The binder covers a patch of the KH type-2 domain of Thermotoga maritima small ribosomal subunit protein uS3, where a short, basic loop flanked by glycines joins two helical stretches.

Target: IRKIIKNKYYHAGISEIYVERPDAERINITVKTARPGIIIGRKGSEITSLREELERKFNRRVVINIEEIK

Starting antibody Fv: VH: QVQLVESGGGVVRPGRSLRLSCAASGFTFSDHHMNWVRQAPGKGLEWVAYINRPGNKKYYRDSVKGRFTISRDDSKNTLYLQMNSLRTEDTAVYYCARFKDFRGPDPDPEDNRAVWGLGTTVTVSS VL: DIVMTQSPLSLSVTPGEPASISCRSSQSARNQYNITYFDWYLQKPGHSPQLLIYLISDRASGVPDRFSGSGSGTEYTLKISRVEAEDVGVYYCMQEHDDRSTFGQGTKLEIK

Backbone model:
Amino acid sequence: IRKIIKNKYYHAGISEIYVERPDAERINITVKTARPGIIIGRKGSEITSLREELERKFNRRVVINIEEIK
Amino acid sequence: QVQLVESGGGVVRPGRSLRLSCAASGFTFSDHHMNWVRQAPGKGLEWVAYINRPGNKKYYRDSVKGRFTISRDDSKNTLYLQMNSLRTEDTAVYYCARFKDFRGPDPDPEDNRAVWGLGTTVTVSS
Amino acid sequence: DIVMTQSPLSLSVTPGEPASISCRSSQSARNQYNITYFDWYLQKPGHSPQLLIYLISDRASGVPDRFSGSGSGTEYTLKISRVEAEDVGVYYCMQEHDDRSTFGQGTKLEIK
């Protein structure tokens, strides 16, 4: 998971990626970044595509939270 | 060379339909979200429609919603705009546009830059 | 509905002098993610639009550093530090929301 996000969005200035598995069906991801707009994309297009890709790859429900570093 | 070429414009009466096509070349079309933008004669730019890269999200300006349908065929590298129930206020040059993208490690800025076609003219008159 | 209002609508500039174009949004430019996607385009006479500035202040590839963008909230500005003959055309601001894009009405820049 971390490798996929880092490879796609290294331009965003990612400092940390937290991955949490609250149960067998879910993955919660928190991405801390200097440039959240790069990961979210116009109309949420990038974050939606990323969530859908991860759900397909891991066959689980994925929630992605983006936090801006100041 | 990255290129977008629109076709399918013409002169039609109100209430008729047209289908616009946009042929993409020089880039991996399936990797990009796409837009239609129009410009009435002597007027400014007006966004019309959007389709995401998977093709499962489509958005429209309110004045065309229910009449226009954006679609894509990635096997043909082609974007479409089906325009039904055309009105005189739909008269414009229609541009196919790839907006600036932000995704991915990309040593090639051509794959992330904004690209616009030259437009195709639609005239709706009686 | 979001309305983008540009000022001035027309601008006549002596070569070498600065120019400033403002764009006011009827609503905050921040989307549901608290991000502002705000762009500036130039449409030269007889040409398709070309991107100048994205994300408020970032220059597109190949755009000279005499172009700069700034702003926040509902107010945004494009500045040209030293206007050149090739800068003639119509400038548009554009704002992205969650499910639509909105252009300003345009500002025509001419050389005196």

All structures and binding effects described here are computed, not measured. Binder residues carry H: or L: for the heavy or light chain, target residues have no prefix, and numbering is sequential along each chain.

In the starting model, our first baseline, Arg42 forms salt bridges with L:Asp39 and L:Glu96, and the latter also pairs with Lys43. CDR-L1 lies across Pro36, Gly37 and Ile40, while CDR-H3 reaches Ile38, Glu46, Tyr10 and His11.

Round 1 combines H:N56Y with L:E96Q and is predicted to impair binding severely. H:Asn56 has no persistent contact, whereas L:Glu96 pairs with Arg42 and Lys43. The variant cannot be placed reliably. Losing a negative charge beside this basic loop is a plausible cause, although the edits are not separated.

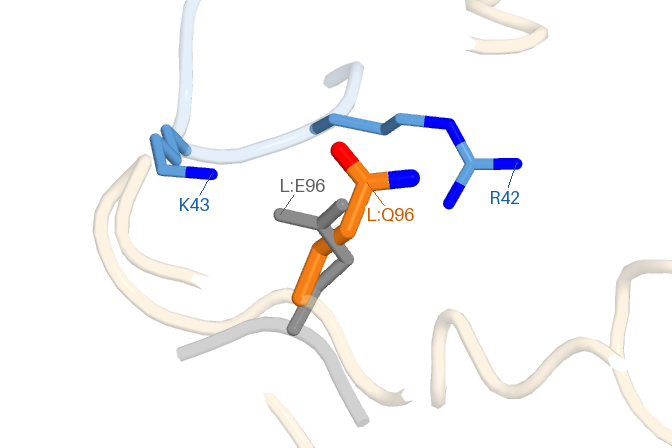
L:E96Q beside Arg42 and Lys43, with the variant laid onto the earlier pose, the old side chain gray, the new one orange and target residues blue. Here and below, any dashes link polar atoms that lie close in one sampled model; the text goes by what most predictions agree on, which may be fewer bonds.

Round 2, H:Y50K with L:S101D, is predicted to be tolerated, without gain, so the baseline stays. H:Lys50 rests against Lys43 as the tyrosine does, while L:Asp101 gives up the serine's hydrogen bond and only grazes that lysine. New hydrogen bonds from H:His33 and H:Arg53 to the target backbone may compensate.

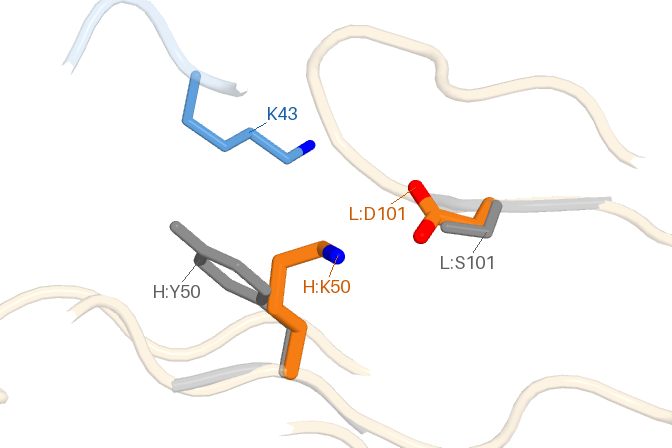
H:Y50K and L:S101D around Lys43, with the old binder laid onto the new pose.

In round 3, H:R53Y and L:Y37F leave predicted binding about level and are not kept. H:Tyr53 loses the arginine's salt bridge to Glu46 and hydrogen bond to Ser49. L:Phe37 lacks the hydroxyl for bonding to the Gly37 and Gly41 backbone, but still lies against those glycines and Arg42. The contacts do not explain why these losses cost so little.

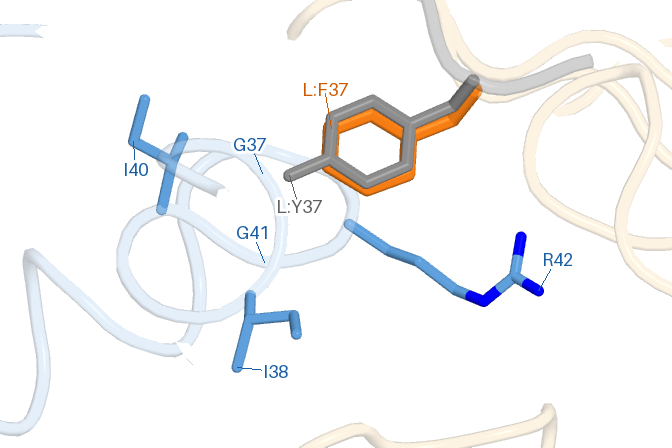
L:Y37F with Gly37, Ile38, Ile40, Gly41 and Arg42.

Round 4 brings H:K100Q and H:P105V, which are expected to leave affinity much the same, and the baseline holds. H:Gln100 retains the hydrogen bond to Arg42, which uses the binder's backbone and so need not depend on lysine. H:Val105 takes over the proline's packing against Tyr10.

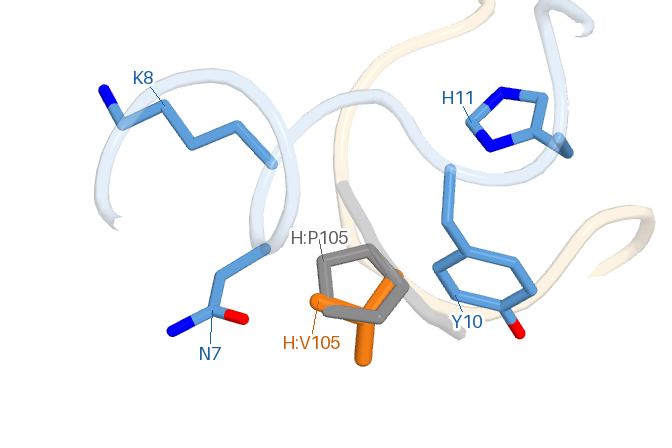
H:P105V near Asn7, Lys8, Tyr10 and His11.

Round 5 pairs H:F102Y with L:D99G and is inferior by the score. In the baseline, H:Phe102 sits against Ile38 and L:Asp99 just brushes Lys43. A hydroxyl may be unwelcome at that hydrophobic contact, or glycine may loosen CDR-L3, but the variant has no dependable pose to decide between them.

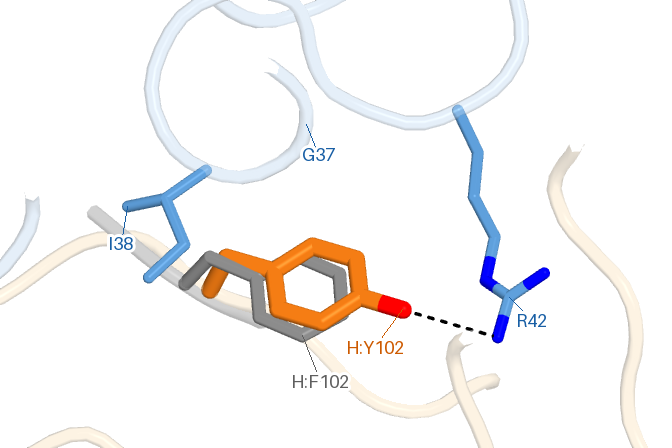
H:F102Y alongside Gly37, Ile38 and Arg42.

In round 6, H:H33Q and H:K100E are predicted to improve binding, and both enter the baseline. H:His33 touches and hydrogen-bonds to Ser45; the glutamine keeps that bond and also reaches the Arg42 backbone. Its flexible amide may suit bridging across the loop. H:Glu100 preserves the backbone bond to Arg42 while reversing a charge near it, so either edit could contribute.

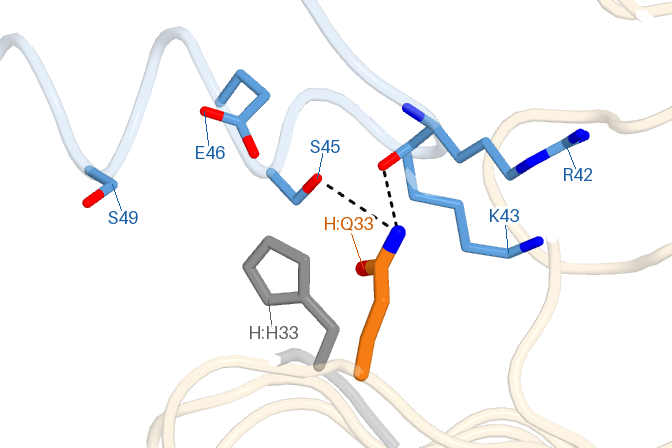
H:H33Q among Arg42, Lys43, Ser45, Glu46 and Ser49.

Round 7 applies H:E100K and L:Y37F, a pair expected to enhance affinity, which becomes the baseline. The restored lysine keeps the backbone bond to Arg42, and L:Phe37 again preserves the ring's packing without the tyrosine's hydrogen bonds. Elsewhere, H:Pro107 gains contact with His11, while H:Arg103 loses a salt bridge to Glu46 and L:Ile35 leaves Gly37. These shifts offer no clear explanation, and since L:Y37F belongs to a neutral pair in round 3, context may matter.

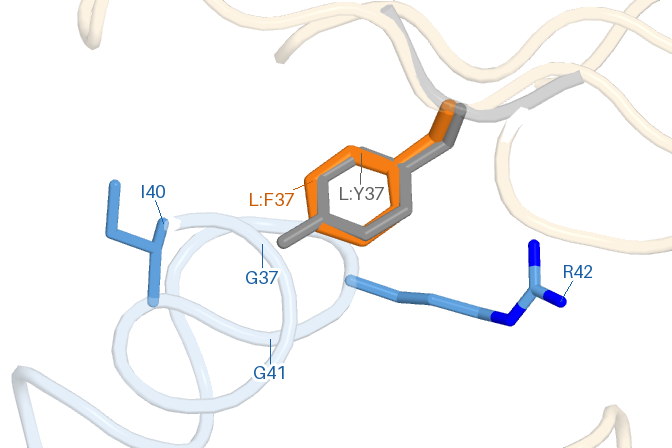
L:Y37F against Gly37, Ile40, Gly41 and Arg42.

Round 8, H:P105G with L:I35F, is superior by the score and is carried forward. L:Phe35 retains the isoleucine's contacts with Pro36 and Ile40 and adds Gly37, where the absence of a side chain leaves room for a ring. L:Phe37 now reaches Ile40 too. H:Gly105 trades the proline's contacts with Tyr10 and His11 for a main-chain hydrogen bond with Lys8, and the H:Gly104 backbone bonds to Glu46 as H:Arg103 draws away. Broader packing and a more pliable CDR-H3 could both help.

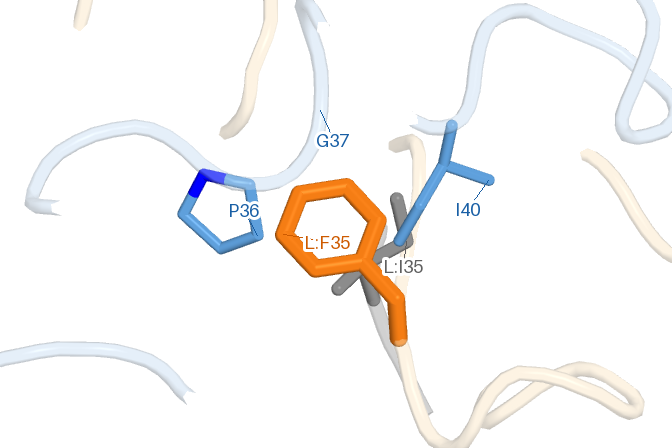
L:I35F beside Pro36, Gly37 and Ile40.

The edits of round 9, H:R103T and L:F37G, are predicted to be damaging. H:Thr103 engages Tyr9 and hydrogen-bonds to Glu46, which the arginine hardly reaches. L:Gly37, however, loses all of the ring's packing, and H:Gln33 lets go of the Arg42 backbone. Those losses probably outweigh the threonine's gains, and the baseline remains that of round 8.

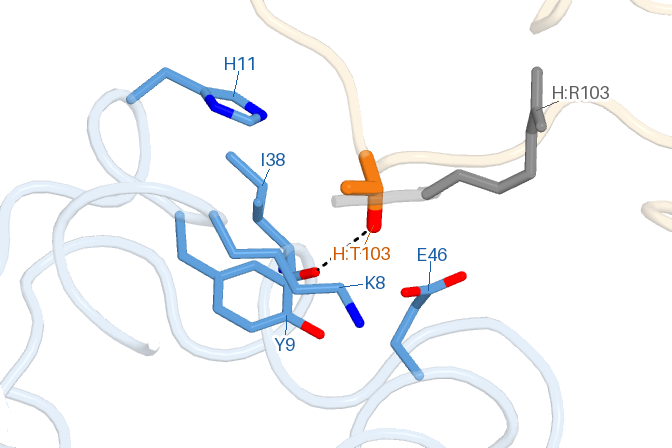
H:R103T with Lys8, Tyr9, His11, Ile38 and Glu46.

Round 10 introduces H:Y59E and H:G105L, which are expected to reduce affinity sharply. H:Tyr59 lies along Lys43, but glutamate makes no lasting contact despite its complementary charge. H:Leu105 touches Lys8 and bonds through its backbone to His11, while the main-chain bond with Lys8 and the H:Gly104 bond to Glu46 disappear. Light-chain packing on Gly44 and Ile40 also thins, so the cost may be spread across the interface.

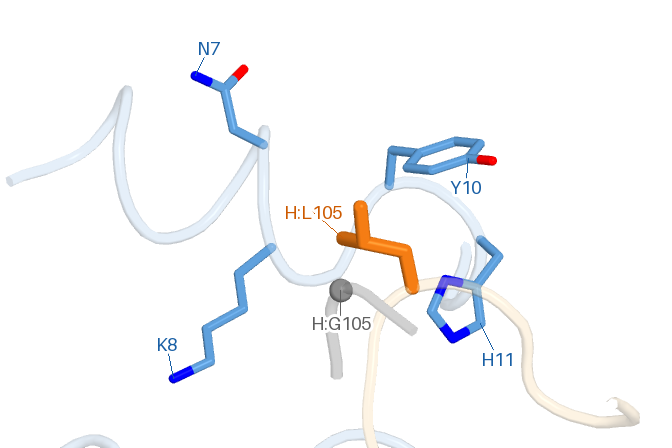
H:G105L near Asn7, Lys8, Tyr10 and His11.

With H:G104R and L:E96Y, round 11 is far inferior by the score. No trustworthy pose emerges, so only the old contacts guide us. Arginine may crowd the spot where the H:Gly104 backbone meets Glu46, and tyrosine cannot replace the salt bridges from L:Glu96 to Arg42 and Lys43. The latter echoes round 1, though neither round isolates the position.

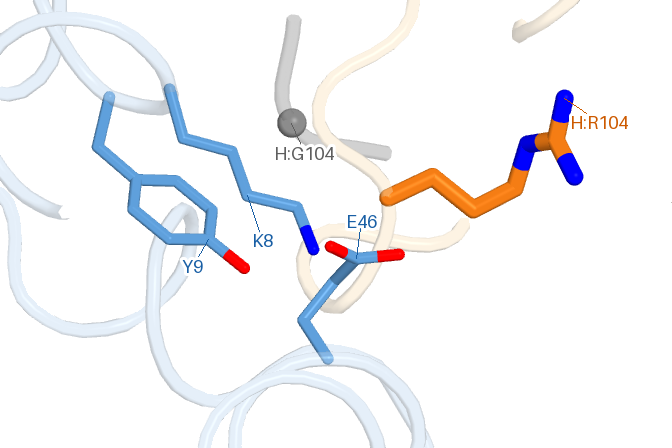
H:G104R beside Lys8, Tyr9 and Glu46, with the variant laid onto the earlier pose.

Round 12 joins H:Y50K to H:K100W and is predicted to impair binding greatly. In the baseline, H:Tyr50 flanks Lys43 and the H:Lys100 backbone bonds to Arg42; the variant's placement is uncertain. Because H:Y50K is tolerated in round 2, albeit in another setting, suspicion falls on tryptophan, which may be too bulky where flexible lysine, glutamine and glutamate all fit.

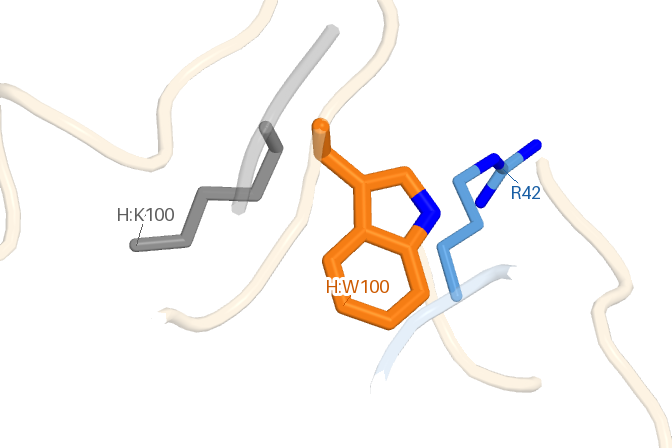
H:K100W next to Arg42.

In round 13, L:D39S and L:H97I are predicted to be highly damaging. L:Asp39 forms a salt bridge with Arg42, whereas L:His97 only skims Lys43. Removing a countercharge for the arginine is the simpler explanation, but without a reliable model of the variant, a structural role for the histidine remains possible.

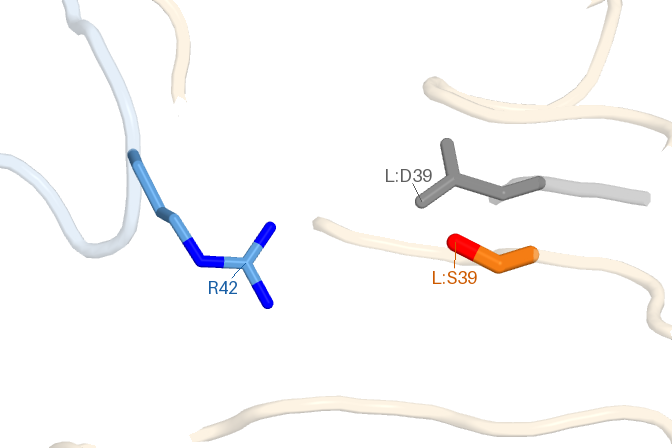
L:D39S next to Arg42.

Round 14, H:Y59Q with L:F37Q, is expected to reduce affinity. H:Gln59 fails to hold the tyrosine's contact with Lys43, and L:Gln37 keeps Arg42 but leaves Gly37, Ile40 and Gly41. New polar contacts, including a salt bridge from L:Arg30 to Glu68, apparently do not make up for the missing rings.

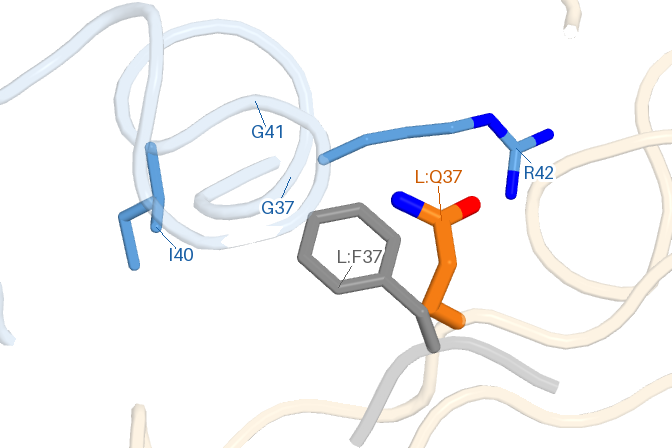
L:F37Q with Gly37, Ile40, Gly41 and Arg42.

Round 15 makes L:F37M and L:R100H, which are predicted to be tolerated but do not displace the baseline. L:Met37 gives up Gly37 and Ile40 yet still covers Gly41 and Arg42, suggesting that hydrophobic bulk can stand in for the ring. L:His100 keeps the arginine's backbone hydrogen bond to Lys43.

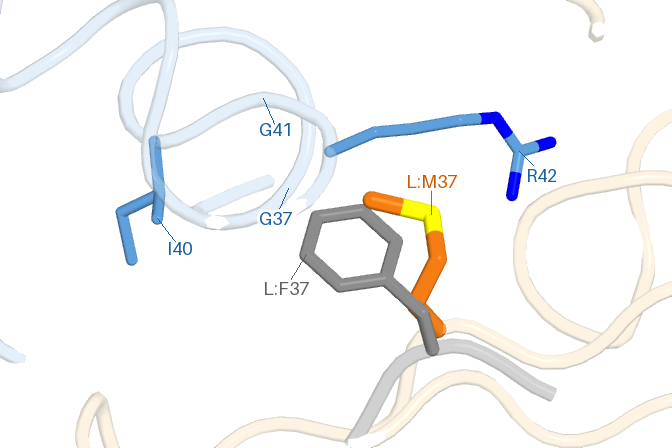
L:F37M with Gly37, Ile40, Gly41 and Arg42.

The best design overall is the baseline from round 8, which differs from the start by H:H33Q, H:P105G, L:I35F and L:Y37F. It is far superior to the start by the score, and its interface is modelled with moderate confidence.

Its sequence: VH: QVQLVESGGGVVRPGRSLRLSCAASGFTFSDHQMNWVRQAPGKGLEWVAYINRPGNKKYYRDSVKGRFTISRDDSKNTLYLQMNSLRTEDTAVYYCARFKDFRGGDPDPEDNRAVWGLGTTVTVSS VL: DIVMTQSPLSLSVTPGEPASISCRSSQSARNQYNFTFFDWYLQKPGHSPQLLIYLISDRASGVPDRFSGSGSGTEYTLKISRVEAEDVGVYYCMQEHDDRSTFGQGTKLEIK

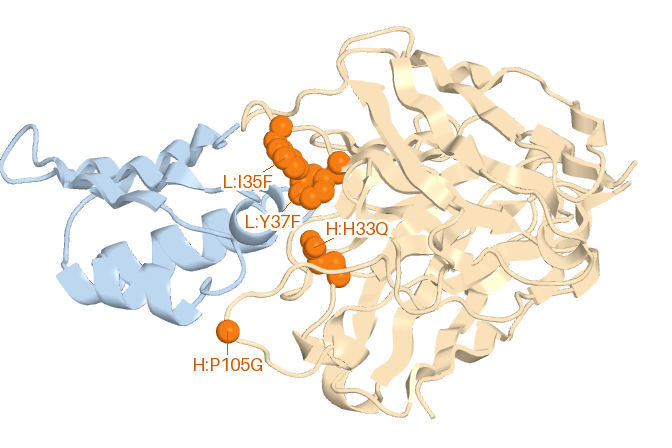
The whole final complex, with the target pale blue, the binder pale orange and side chains that differ from the start as orange spheres.

Against this target, the predictions favor a binder that surrounds Arg42 and Lys43 with carboxylates and packing side chains. L:Asp39 and L:Glu96 supply the charge, and every variant lacking either is predicted to bind far more weakly, although each also carries another edit. H:Tyr59 lines Lys43, H:Gln33 links the Arg42 backbone to Ser45, and L:Asp58 pairs with nearby Arg35.

Over the stretch from Pro36 to Gly41, the predictions favor sizeable, largely nonpolar side chains: L:Tyr33, L:Phe35, H:Phe102, and phenylalanine or methionine at L:37. In CDR-H3 they favor backbone hydrogen bonding, with glycines at H:104 and H:105 and a flexible side chain at H:100. As far as paired edits can tell, the things to avoid are neutralizing L:Asp39 or L:Glu96, putting glycine or glutamine at L:37, trading the H:Tyr59 ring for a polar chain, adding a hydroxyl at H:102, and crowding H:100, H:104 or H:105 with large residues.